# Reading a nanobody interface on an aminotransferase, one edit at a time

The surface this binder covers is a mixed one: a helix studded with charged side chains, a short stretch of strand, and the loops beside them. It belongs to the branched-chain amino acid aminotransferase from Candidatus Marsarchaeota, or possibly to one domain of it. Enzymes of this family shuttle amino groups between branched-chain amino acids and their keto acids.

Target sequence: MQSNDTLRAQLDEMRSKLLVYVNGRFVKANEPAISAFDHGLLYGDGVYEAIRKYGDKIFMLEEHIERLYESAKTLRINIPYTKEELARIVKQTVEKNALKDAYIRIIITRGYGKMGVDPRGCVEPTVLVMAEPREPIFMISTFL

The binder is a nanobody, a single antibody domain that reaches its target mainly through three loops, CDR1, CDR2 and CDR3. Residues are numbered sequentially along each chain.

Starting binder: EVQLVESGGGLVQAGGSLRLSCVASGIPKIRIGMAWYRQPPGNERDWVATISREVELYADSVKGRFTVSRDNAKNTLYLQMNSLEPEDTATYYCWDRKERIWGQGTLVTVSS

Computed backbone of the complex, before any changes:
């Protein structure tokens, strides 16, 4: 039976070599990436997309980014990149981590700000892109 | 008032190199989120490269050949262009995302 200490060690080993994109920087996945005063953490004030990569293909990347921008528009969060730039950030995140099959997450929060739900107290949105290894759903061999 | 002035364009043979500069005035010494665009003759402006804090982003067509950089002491954004091809012929523009302004552009012509 796996203990919580064993699970932590397994996660730390996997994440010690991963990089996360945070607002124009790549930081190690085992380092702090987001402020405690970020409204994404405090109030859930943000949007996200989850994307799969299978081999060389990031599945439906453009459609996921379109939906992310629609979600951000609904919350009136001004994403500080073009869709093309954000797509490049996603690709670079995967490339820097040398991932073949991956689970990718894009998170945009209202950002670091004053305590209180008023979004006008936030400095700038936080853009996070992370990825980790994930076996494809179809890893089971099919015998012919 | 914020102004962007590009320079370093000119005529160059295919395979050659050029370094473009974009000098910013009327803005803070450090600029984050600046980009290079280019407009080929008779076409729309295409994204080329962006520098965002410490991360450089490149369009596929220039990746490996072009390098974006900045010198904060000179308040200048650079684009080093190597292995130039005739398809790189365009007017190159500097873009400041925060101020939403363009420079006047600098023409690059790459001959065969």
């Amino acid at each position: 039976m796996q203990s919580n200490d064993t699970l932590r060690a397994q996660l730390d080993e996997m994440r010690s070599k991963l990089l996360v994109y945070v607002n124009g920087r790549f930081v190690k996945a085992n380092e702090p990436a987001i402020s405690a005063f970020d409204h994404g953490l405090l109030y859930g004030d943000g949007v996200y997309e989850a994307i799969r990569k299978y081999g060389d293909k990031i599945f439906m990347l453009e459609e996921h980014i379109e939906r992310l921008y629609e979600s951000a528009k609904t919350l009136r969060i001004n994403i500080p990149y073009t869709k093309e730039e954000l797509a490049r950030i996603v690709k670079q995140t995967v490339e820097k981590n040398a991932l073949k099959d991956a689970y990718i997450r894009i998170i945009i929060t209202r950002g670091y700000g004053k305590m209180g739900v008023d979004p006008r107290g936030c400095v700038e949105p936080t853009v996070l892109v992370m990825a980790e290894p994930r076996e494809p759903i179809f890893m089971i061999s099919t015998f012919l | 008032e914020v102004q962007l002035v590009e320079s370093g364009g000119g005529l160059v043979q295919a395979g050659g190199s050029l370094r473009l500069s974009c000098v910013a005035s009327g803005i803070p010494k450090i600029r984050i989120g600046m980009a290079w665009y280019r407009q080929p003759p008779g076409n729309e402006r295409d994204w080329v490269a962006t520098i965002s804090r410490e991360v450089e982003l490149y369009a596929d067509s220039v990746k490996g050949r072009f390098t974006v950089s900045r010198d904060n002491a000179k308040n200048t954004l650079y684009l080093q262009m190597n292995s130039l091809e005739p398809e790189d012929t365009a007017t190159y523009y500097c873009w400041d995302r925060k101020e939403r302004i363009w420079g006047q552009g600098t023409l690059v012509t790459v001959s065969s």

Every structure and every binding outcome here is computed from modeled complexes of the two proteins; nothing has been measured.

On the target, the helix offers Glu84, Glu85, Arg88, Ile89, Gln92 and Glu95. The strands contribute Tyr21, Arg25 and Phe26, and the loops Asn23, Gly24, Pro80 and Tyr81. In the starting model, the binder's CDR2 does most of the work. Its Thr50 hydrogen-bonds to target Glu85, its Val55 nestles against Tyr21, Gly24, Arg25 and Phe26, and its Leu57 rests on Arg88 and Ile89. From CDR3, the binder's Arg97 forms a salt bridge with Glu85. The framework helps too: Trp47 lies against Glu84, Glu85 and Arg88, while Asp60 and Lys63 pair with Arg88 and Glu95.

Each variant below is compared with the incumbent, the best design so far. An edit is carried forward only if its variant takes that place.

## T50V and L57V

Suppose someone swapped in T50V and L57V, both in CDR2. Would that be an upgrade for binding? No, a large downgrade is predicted, and the starting design remains the incumbent.

Thr50 hydrogen-bonds to target Glu85 and touches it, while Leu57 covers Arg88 and Ile89. The variant's modeled placement is too uncertain to read new contacts from. Valine has no hydroxyl to offer Glu85, which may be part of the problem, but the two edits came together and can't be separated.

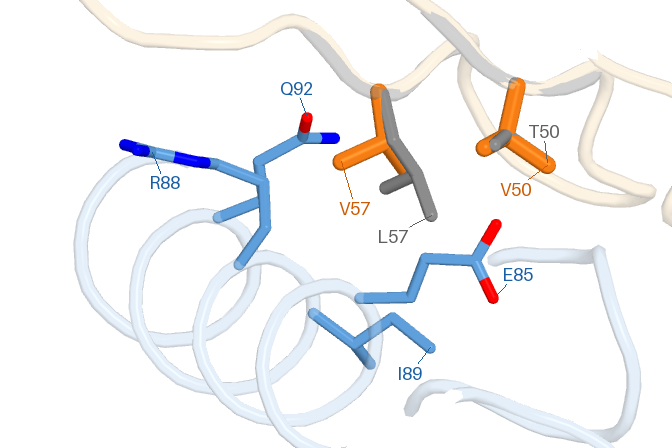
T50V and L57V laid onto the earlier design's pose, near target Glu85, Arg88, Ile89 and Gln92, with the old side chains gray, the new ones orange and the target's residues blue. These views use one predicted model apiece and draw its polar contacts as dashes; only those that persist from model to model count as bonds in the text.

## S52G and V55T

Are S52G and V55T, again a CDR2 pair, something I'd regret ordering, binding-wise? Probably; predicted binding gets worse, so neither edit is kept.

Ser52 starts with a hydrogen bond to target Tyr81. Val55 covers Tyr21, Gly24, Arg25 and Phe26, and its backbone bonds to that of Gly24. No dependable pose emerges for the pair. Glycine certainly lacks the serine's hydroxyl, and threonine is more polar than valine; either change could contribute, and this variant can't say which.

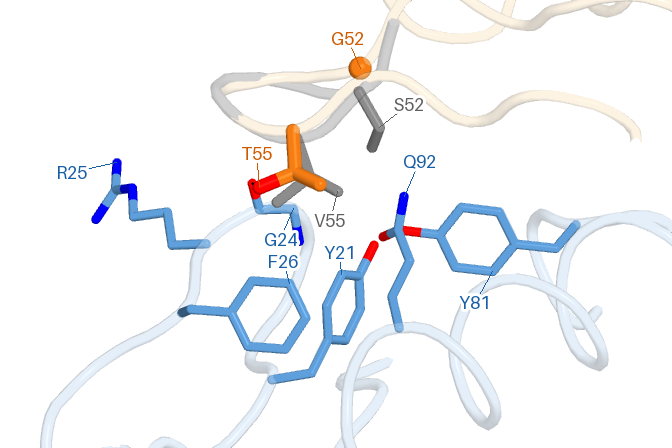
S52G and V55T beside target Tyr21, Gly24, Arg25, Phe26, Tyr81 and Gln92.

## Y58W

Would the Y58W variant, edited near the end of CDR2, hurt the binder's grip on the target? No, it is predicted to improve it, and Trp58 joins the incumbent.

Tyr58 had a backbone hydrogen bond to target Arg88. Trp58 instead lies against Arg88 and Gln92, and tryptophan's larger aromatic surface is a plausible reason for the gain. Elsewhere, Ser52 adds a hydrogen bond to Tyr21 and Asp60 a salt bridge with Lys91, while the binder's Glu54 loses its salt bridge with Arg25.

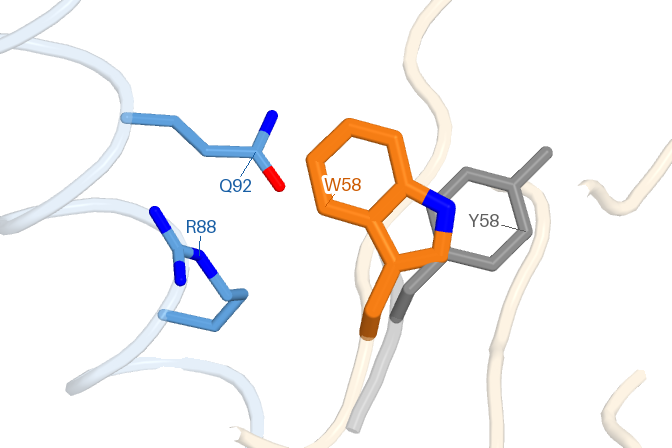
Y58W beside target Arg88 and Gln92.

## R97F

True or false: with R97F, in CDR3, the binder no longer binds the target as well as the incumbent? True, by prediction, and by a large margin. Arg97 stays.

That arginine hydrogen-bonds to the backbone of target Pro80 and forms a salt bridge with Glu85. Phenylalanine has no charge with which to answer a glutamate, a likely part of the loss. Its own contacts remain unknown, because the model doesn't commit to a position for this variant.

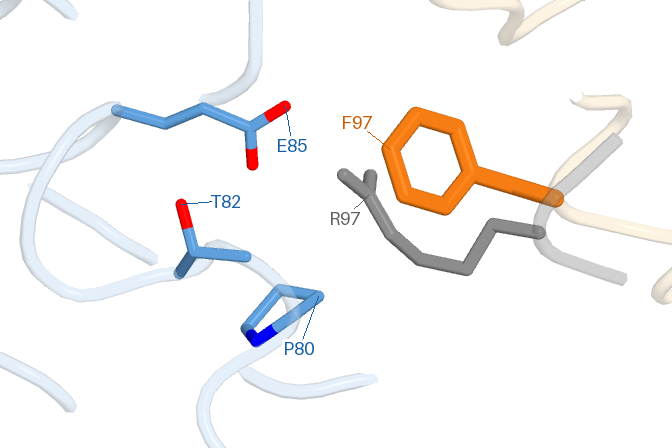
R97F laid onto the earlier design's pose, near target Pro80, Thr82 and Glu85.

## S52T

Suppose someone swapped in S52T, in the middle of CDR2. Would that be an upgrade for binding? No, more of a wash in the predictions, and the incumbent keeps its serine.

Ser52 hydrogen-bonds to target Tyr21 and Tyr81; Thr52 merely grazes those two and Gly24. The binder's Arg53 also ends up near Arg25, which carries the same charge. On contacts alone one might expect a loss, so they don't explain the tie. Serine and threonine are both small and carry a hydroxyl, which may be why little changes.

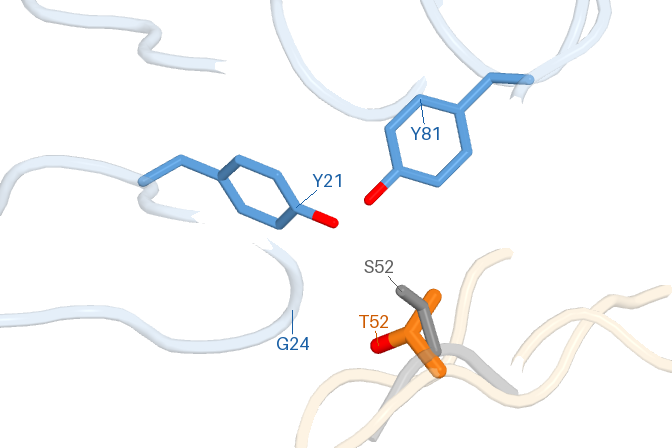
S52T beside target Tyr21, Gly24 and Tyr81.

## R97T

Is R97T, back in CDR3, something I'd regret ordering, binding-wise? Probably; binding is predicted to get worse, and the arginine is retained.

Arg97's salt bridge with target Glu85 and its hydrogen bond to the backbone of Pro80 both disappear, leaving Thr97 in glancing contact with Pro80. Ser52 gains contact with Tyr81, but Asp60 drops its salt bridge with Lys91. Threonine is shorter and uncharged, so a lost charge pairing with Glu85 fits the result.

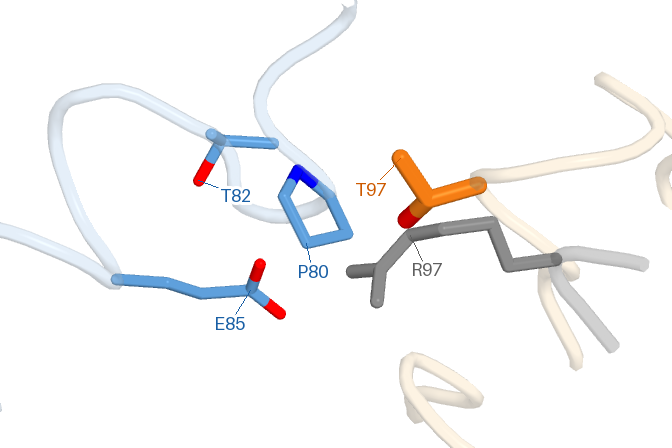
R97T beside target Pro80, Thr82 and Glu85.

## R97Q

Would the R97Q variant hurt the binder's grip on the target? Yes, it is predicted to weaken binding, and the incumbent stands.

Arg97 had the same two partners as before, target Glu85 and the backbone of Pro80. Gln97 holds on to neither and finds no lasting contact of its own. Glutamine is polar and fairly long but neutral, which again suggests that the positive charge matters in this version of the binder.

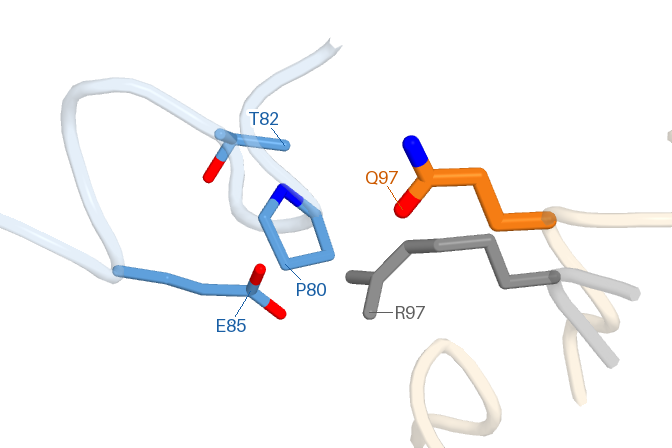
R97Q beside target Pro80, Thr82 and Glu85.

## T50G

True or false: with T50G, at the start of CDR2, the binder no longer binds the target as well as the incumbent? True, the predicted drop is large, and Thr50 remains.

This is a single edit, so the loss belongs to position 50. Thr50 both touches target Glu85 and hydrogen-bonds to it. Glycine has no side chain to do either, the simplest explanation for the drop. The variant's own pose is too unsettled to show what replaces those contacts.

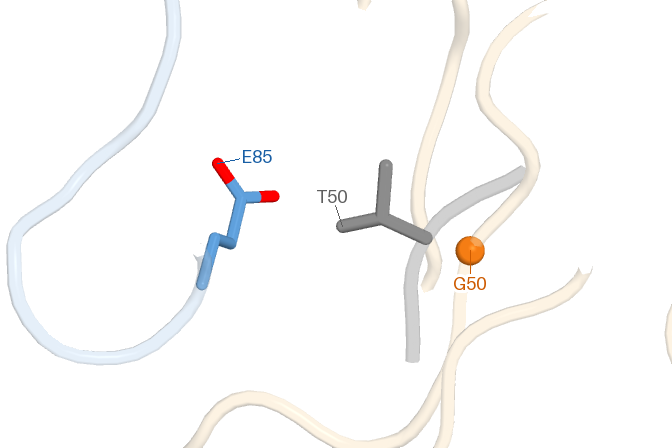
T50G beside target Glu85.

## T50Y and S52I

Suppose someone swapped in T50Y and S52I, two CDR2 edits at once. Would that be an upgrade for binding? No, it is predicted to be a severe downgrade, and both original residues stay.

Thr50 hydrogen-bonds to target Glu85, and Ser52 to Tyr21 and Tyr81. Tyrosine is far bulkier than threonine, and isoleucine can't replace serine's hydrogen bonds, so either edit might do harm. The blame can't be divided, and the modeled complex is too doubtful to show where the new side chains go.

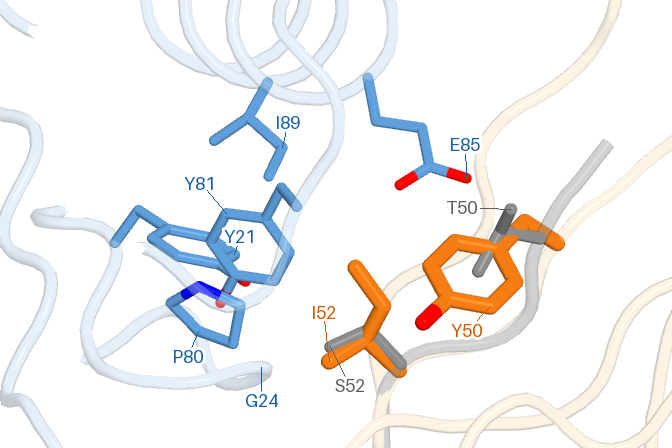
T50Y and S52I beside target Tyr21, Gly24, Pro80, Tyr81, Glu85 and Ile89.

## T50S and S52R

Are T50S and S52R, at the same two CDR2 positions, something I'd regret ordering, binding-wise? No, the pair is predicted to improve binding, and both edits move into the incumbent.

Ser50 keeps the hydrogen bond to target Glu85. Arg52 gives up serine's bonds to Tyr21 and Tyr81, but now lies against Tyr81, hydrogen-bonds to the backbone of Pro80 and forms a salt bridge with Glu85. Positive arginine facing negative glutamate is a sensible source of the gain, though the pair shares the credit.

The neighbors shift as well. Arg97 gives up its own salt bridge with Glu85, touches Pro80 and hydrogen-bonds to the backbone of Ile79. Glu54 regains its salt bridge with Arg25.

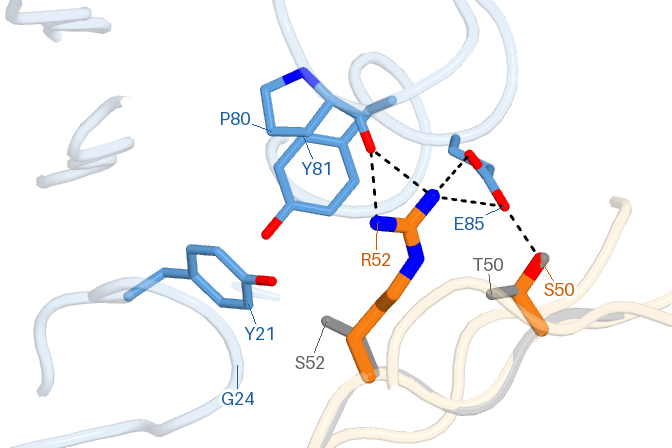
T50S and S52R beside target Tyr21, Gly24, Pro80, Tyr81 and Glu85.

## R97A

Would the R97A variant, in CDR3 of this updated binder, hurt its grip on the target? No, binding is predicted to hold steady, and the incumbent is unchanged.

Arg97 hydrogen-bonds to the backbone of target Ile79 and leans on Pro80 and Tyr81. Ala97 makes no steady contact at all. With Arg52 now paired to Glu85, the charge at position 97 may simply be less needed than it was.

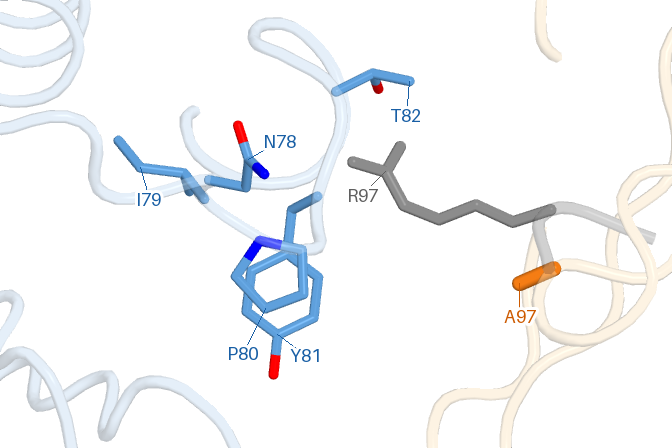
R97A beside target Asn78, Ile79, Pro80, Tyr81 and Thr82.

## R97Y

True or false: with R97Y, the binder no longer binds the target as well as the incumbent? False; it is predicted to bind just as well, though no better, so Arg97 stays.

Tyr97 trades the arginine's contacts with target Ile79, Pro80 and Tyr81 for a hydrogen bond to Glu85. Meanwhile Glu54 loses its salt bridge with Arg25, and Leu57 its contact with Glu85. One reading is that the new polar contact offsets those losses.

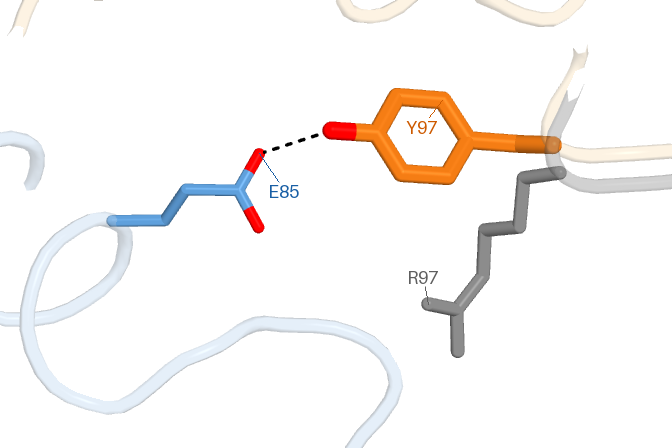
R97Y, with the old binder laid onto the new pose, beside target Glu85.

## I32N

Suppose someone swapped in I32N, in CDR1. Would that be an upgrade for binding? Yes, an upgrade is predicted, and Asn32 is carried forward.

Neither Ile32 nor Asn32 has a steady contact with the target, and no other contact is seen to change. Asparagine is polar where isoleucine is greasy, but nothing at the interface shows why that should help. The gain is best treated as unexplained.

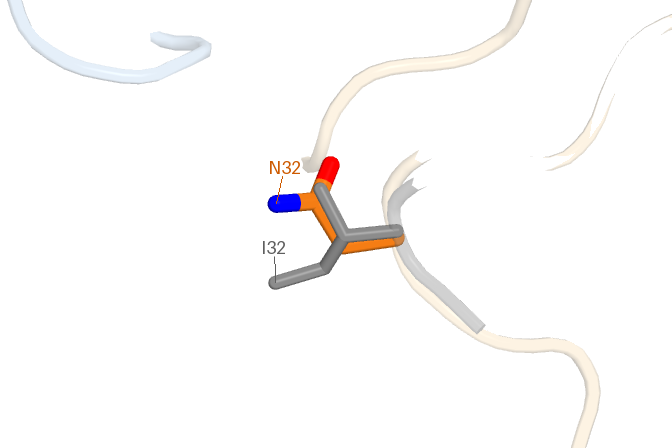
I32N, with no target residue close enough to be drawn.

## L57W and W58L

Are L57W and W58L, which put a tryptophan one position earlier in CDR2, something I'd regret ordering, binding-wise? Probably; binding is predicted to get much worse, and neither edit is adopted.

Leu57 covers target Glu85, Arg88 and Ile89. Trp58 lies along Arg88 and Gln92 and adds a backbone hydrogen bond to Arg88. The altered complex can't be placed with any assurance. Leucine lacks tryptophan's broad aromatic surface, and tryptophan is much larger than leucine, so both sites are suspects.

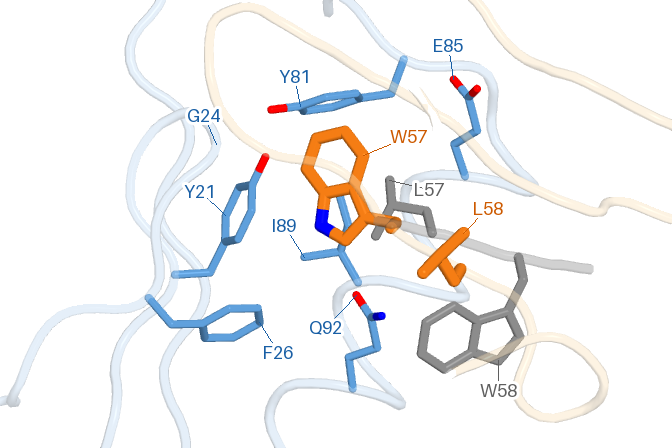
L57W and W58L beside target Tyr21, Gly24, Phe26, Tyr81, Glu85, Ile89 and Gln92.

## G33A

Would the G33A variant, in CDR1, hurt the binder's grip on the target? Yes, it is predicted to weaken binding, so Gly33 is kept.

Position 33 has no steady target contact before or after the edit. The visible change lies elsewhere: Trp58 no longer rests on target Arg88. Alanine is slightly larger than glycine, so an indirect disturbance is possible, but the contacts don't establish one.

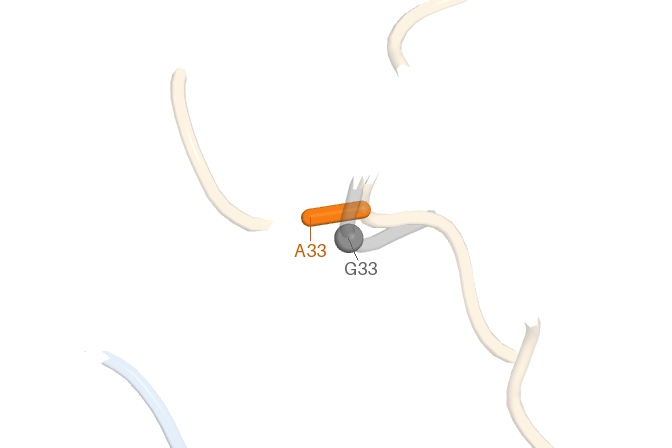
G33A, with no target residue close enough to be drawn.

## R97E

True or false: with R97E, the binder no longer binds the target as well as the incumbent? True, it is predicted to bind less well, and the arginine holds its place.

Arg97 touches target Pro80 and hydrogen-bonds to its backbone; Glu97 only brushes it. Trp58 also loses its contact with Arg88. Reversing the charge puts a negative side chain in a neighborhood that already includes Glu85, a likely disadvantage that neutral alanine and tyrosine avoid.

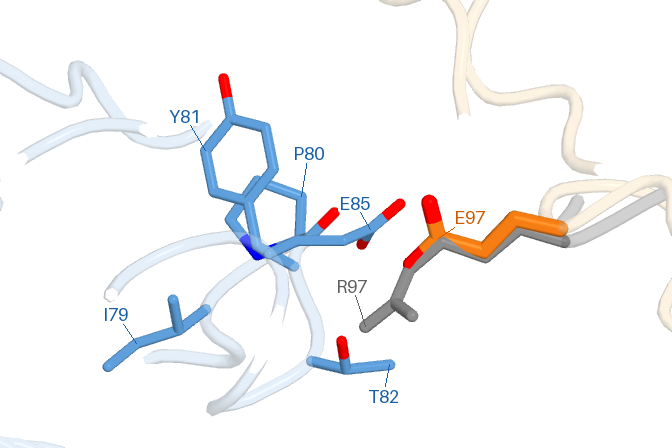
R97E beside target Ile79, Pro80, Tyr81, Thr82 and Glu85.

## P28T

Suppose someone swapped in P28T, early in CDR1. Would that be an upgrade for binding? No, more of a wash by prediction, and Pro28 remains.

Neither proline nor threonine makes a steady contact with the target here, and no other contact is seen to shift. A neutral result is unsurprising at a position that doesn't take part in the modeled interface.

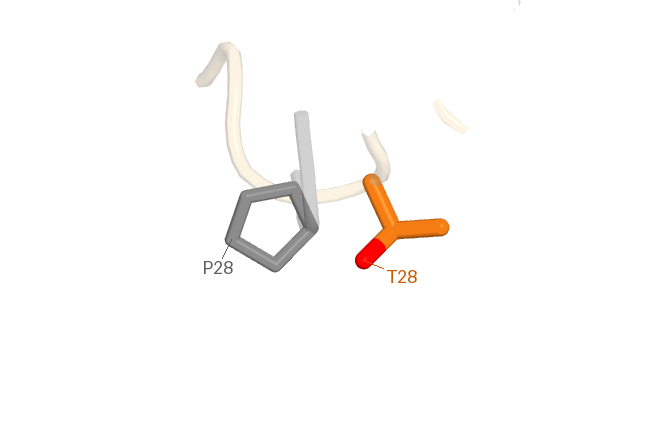
P28T, with no target residue close enough to be drawn.

## V55S

Is V55S, in CDR2, something I'd regret ordering, binding-wise? Probably; predicted binding gets far worse, and Val55 stays.

Ser55 keeps the backbone bonding with target Gly24 and even adds a side-chain hydrogen bond to that residue's backbone. What vanishes is valine's contact with Tyr21, Gly24, Arg25 and Phe26. Serine is smaller and more polar, so the lost greasy contact probably outweighs the extra hydrogen bond.

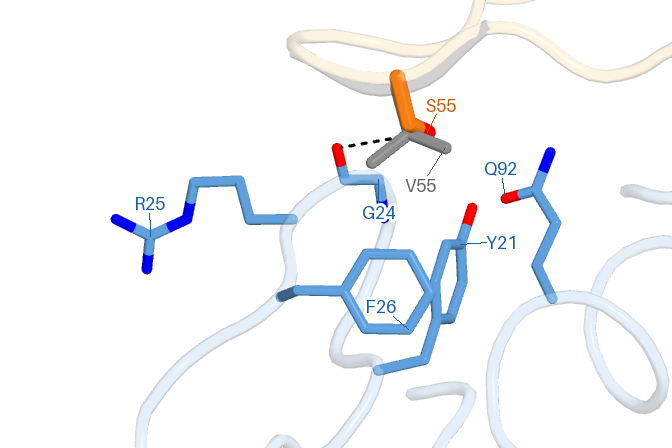
V55S beside target Tyr21, Gly24, Arg25, Phe26 and Gln92.

## The design that remains

The overall best is the incumbent that gained I32N. It carries four edits relative to the start, I32N, T50S, S52R and Y58W, and is predicted to bind far better than the starting design, with a confidently modeled interface.

Final binder: EVQLVESGGGLVQAGGSLRLSCVASGIPKIRNGMAWYRQPPGNERDWVASIRREVELWADSVKGRFTVSRDNAKNTLYLQMNSLEPEDTATYYCWDRKERIWGQGTLVTVSS

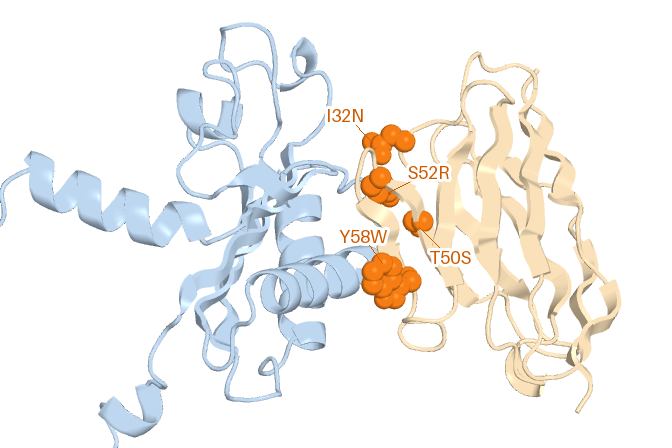
The whole final complex, with the target in pale blue, the binder in pale orange and the side chains that differ from the start as orange spheres.

## What this target wants from a binder

The predictions favor a CDR2 that carries most of the interface. At position 50, they favor a small side chain with a hydroxyl that can hydrogen-bond to target Glu85. Glycine does badly there on its own; valine and tyrosine also appear in poor variants, but only alongside other edits. At position 52, a long, positive arginine suits Glu85, Pro80 and Tyr81, though its benefit was seen only together with T50S.

Position 55 calls for a compact, greasy side chain against Tyr21, Arg25 and Phe26, and serine is a poor stand-in. Position 58 favors a broad aromatic one over Arg88 and Gln92. Leucine at 57 looks worth keeping, but its replacements were never tested alone.

Position 97 depends on its surroundings. Before S52R and T50S arrived, every replacement tried for arginine was predicted to weaken binding; afterward, alanine and tyrosine were tolerated, while negative glutamate was not. A positive charge facing Glu85 seems valuable, but it may not matter which loop supplies it.

In CDR1, the predictions favor asparagine at 32 and glycine at 33, for reasons the contacts don't reveal. Above all, they advise against giving up the hydroxyl at 50 or the greasy contact at 55, and against adding negative charge near the target's glutamates.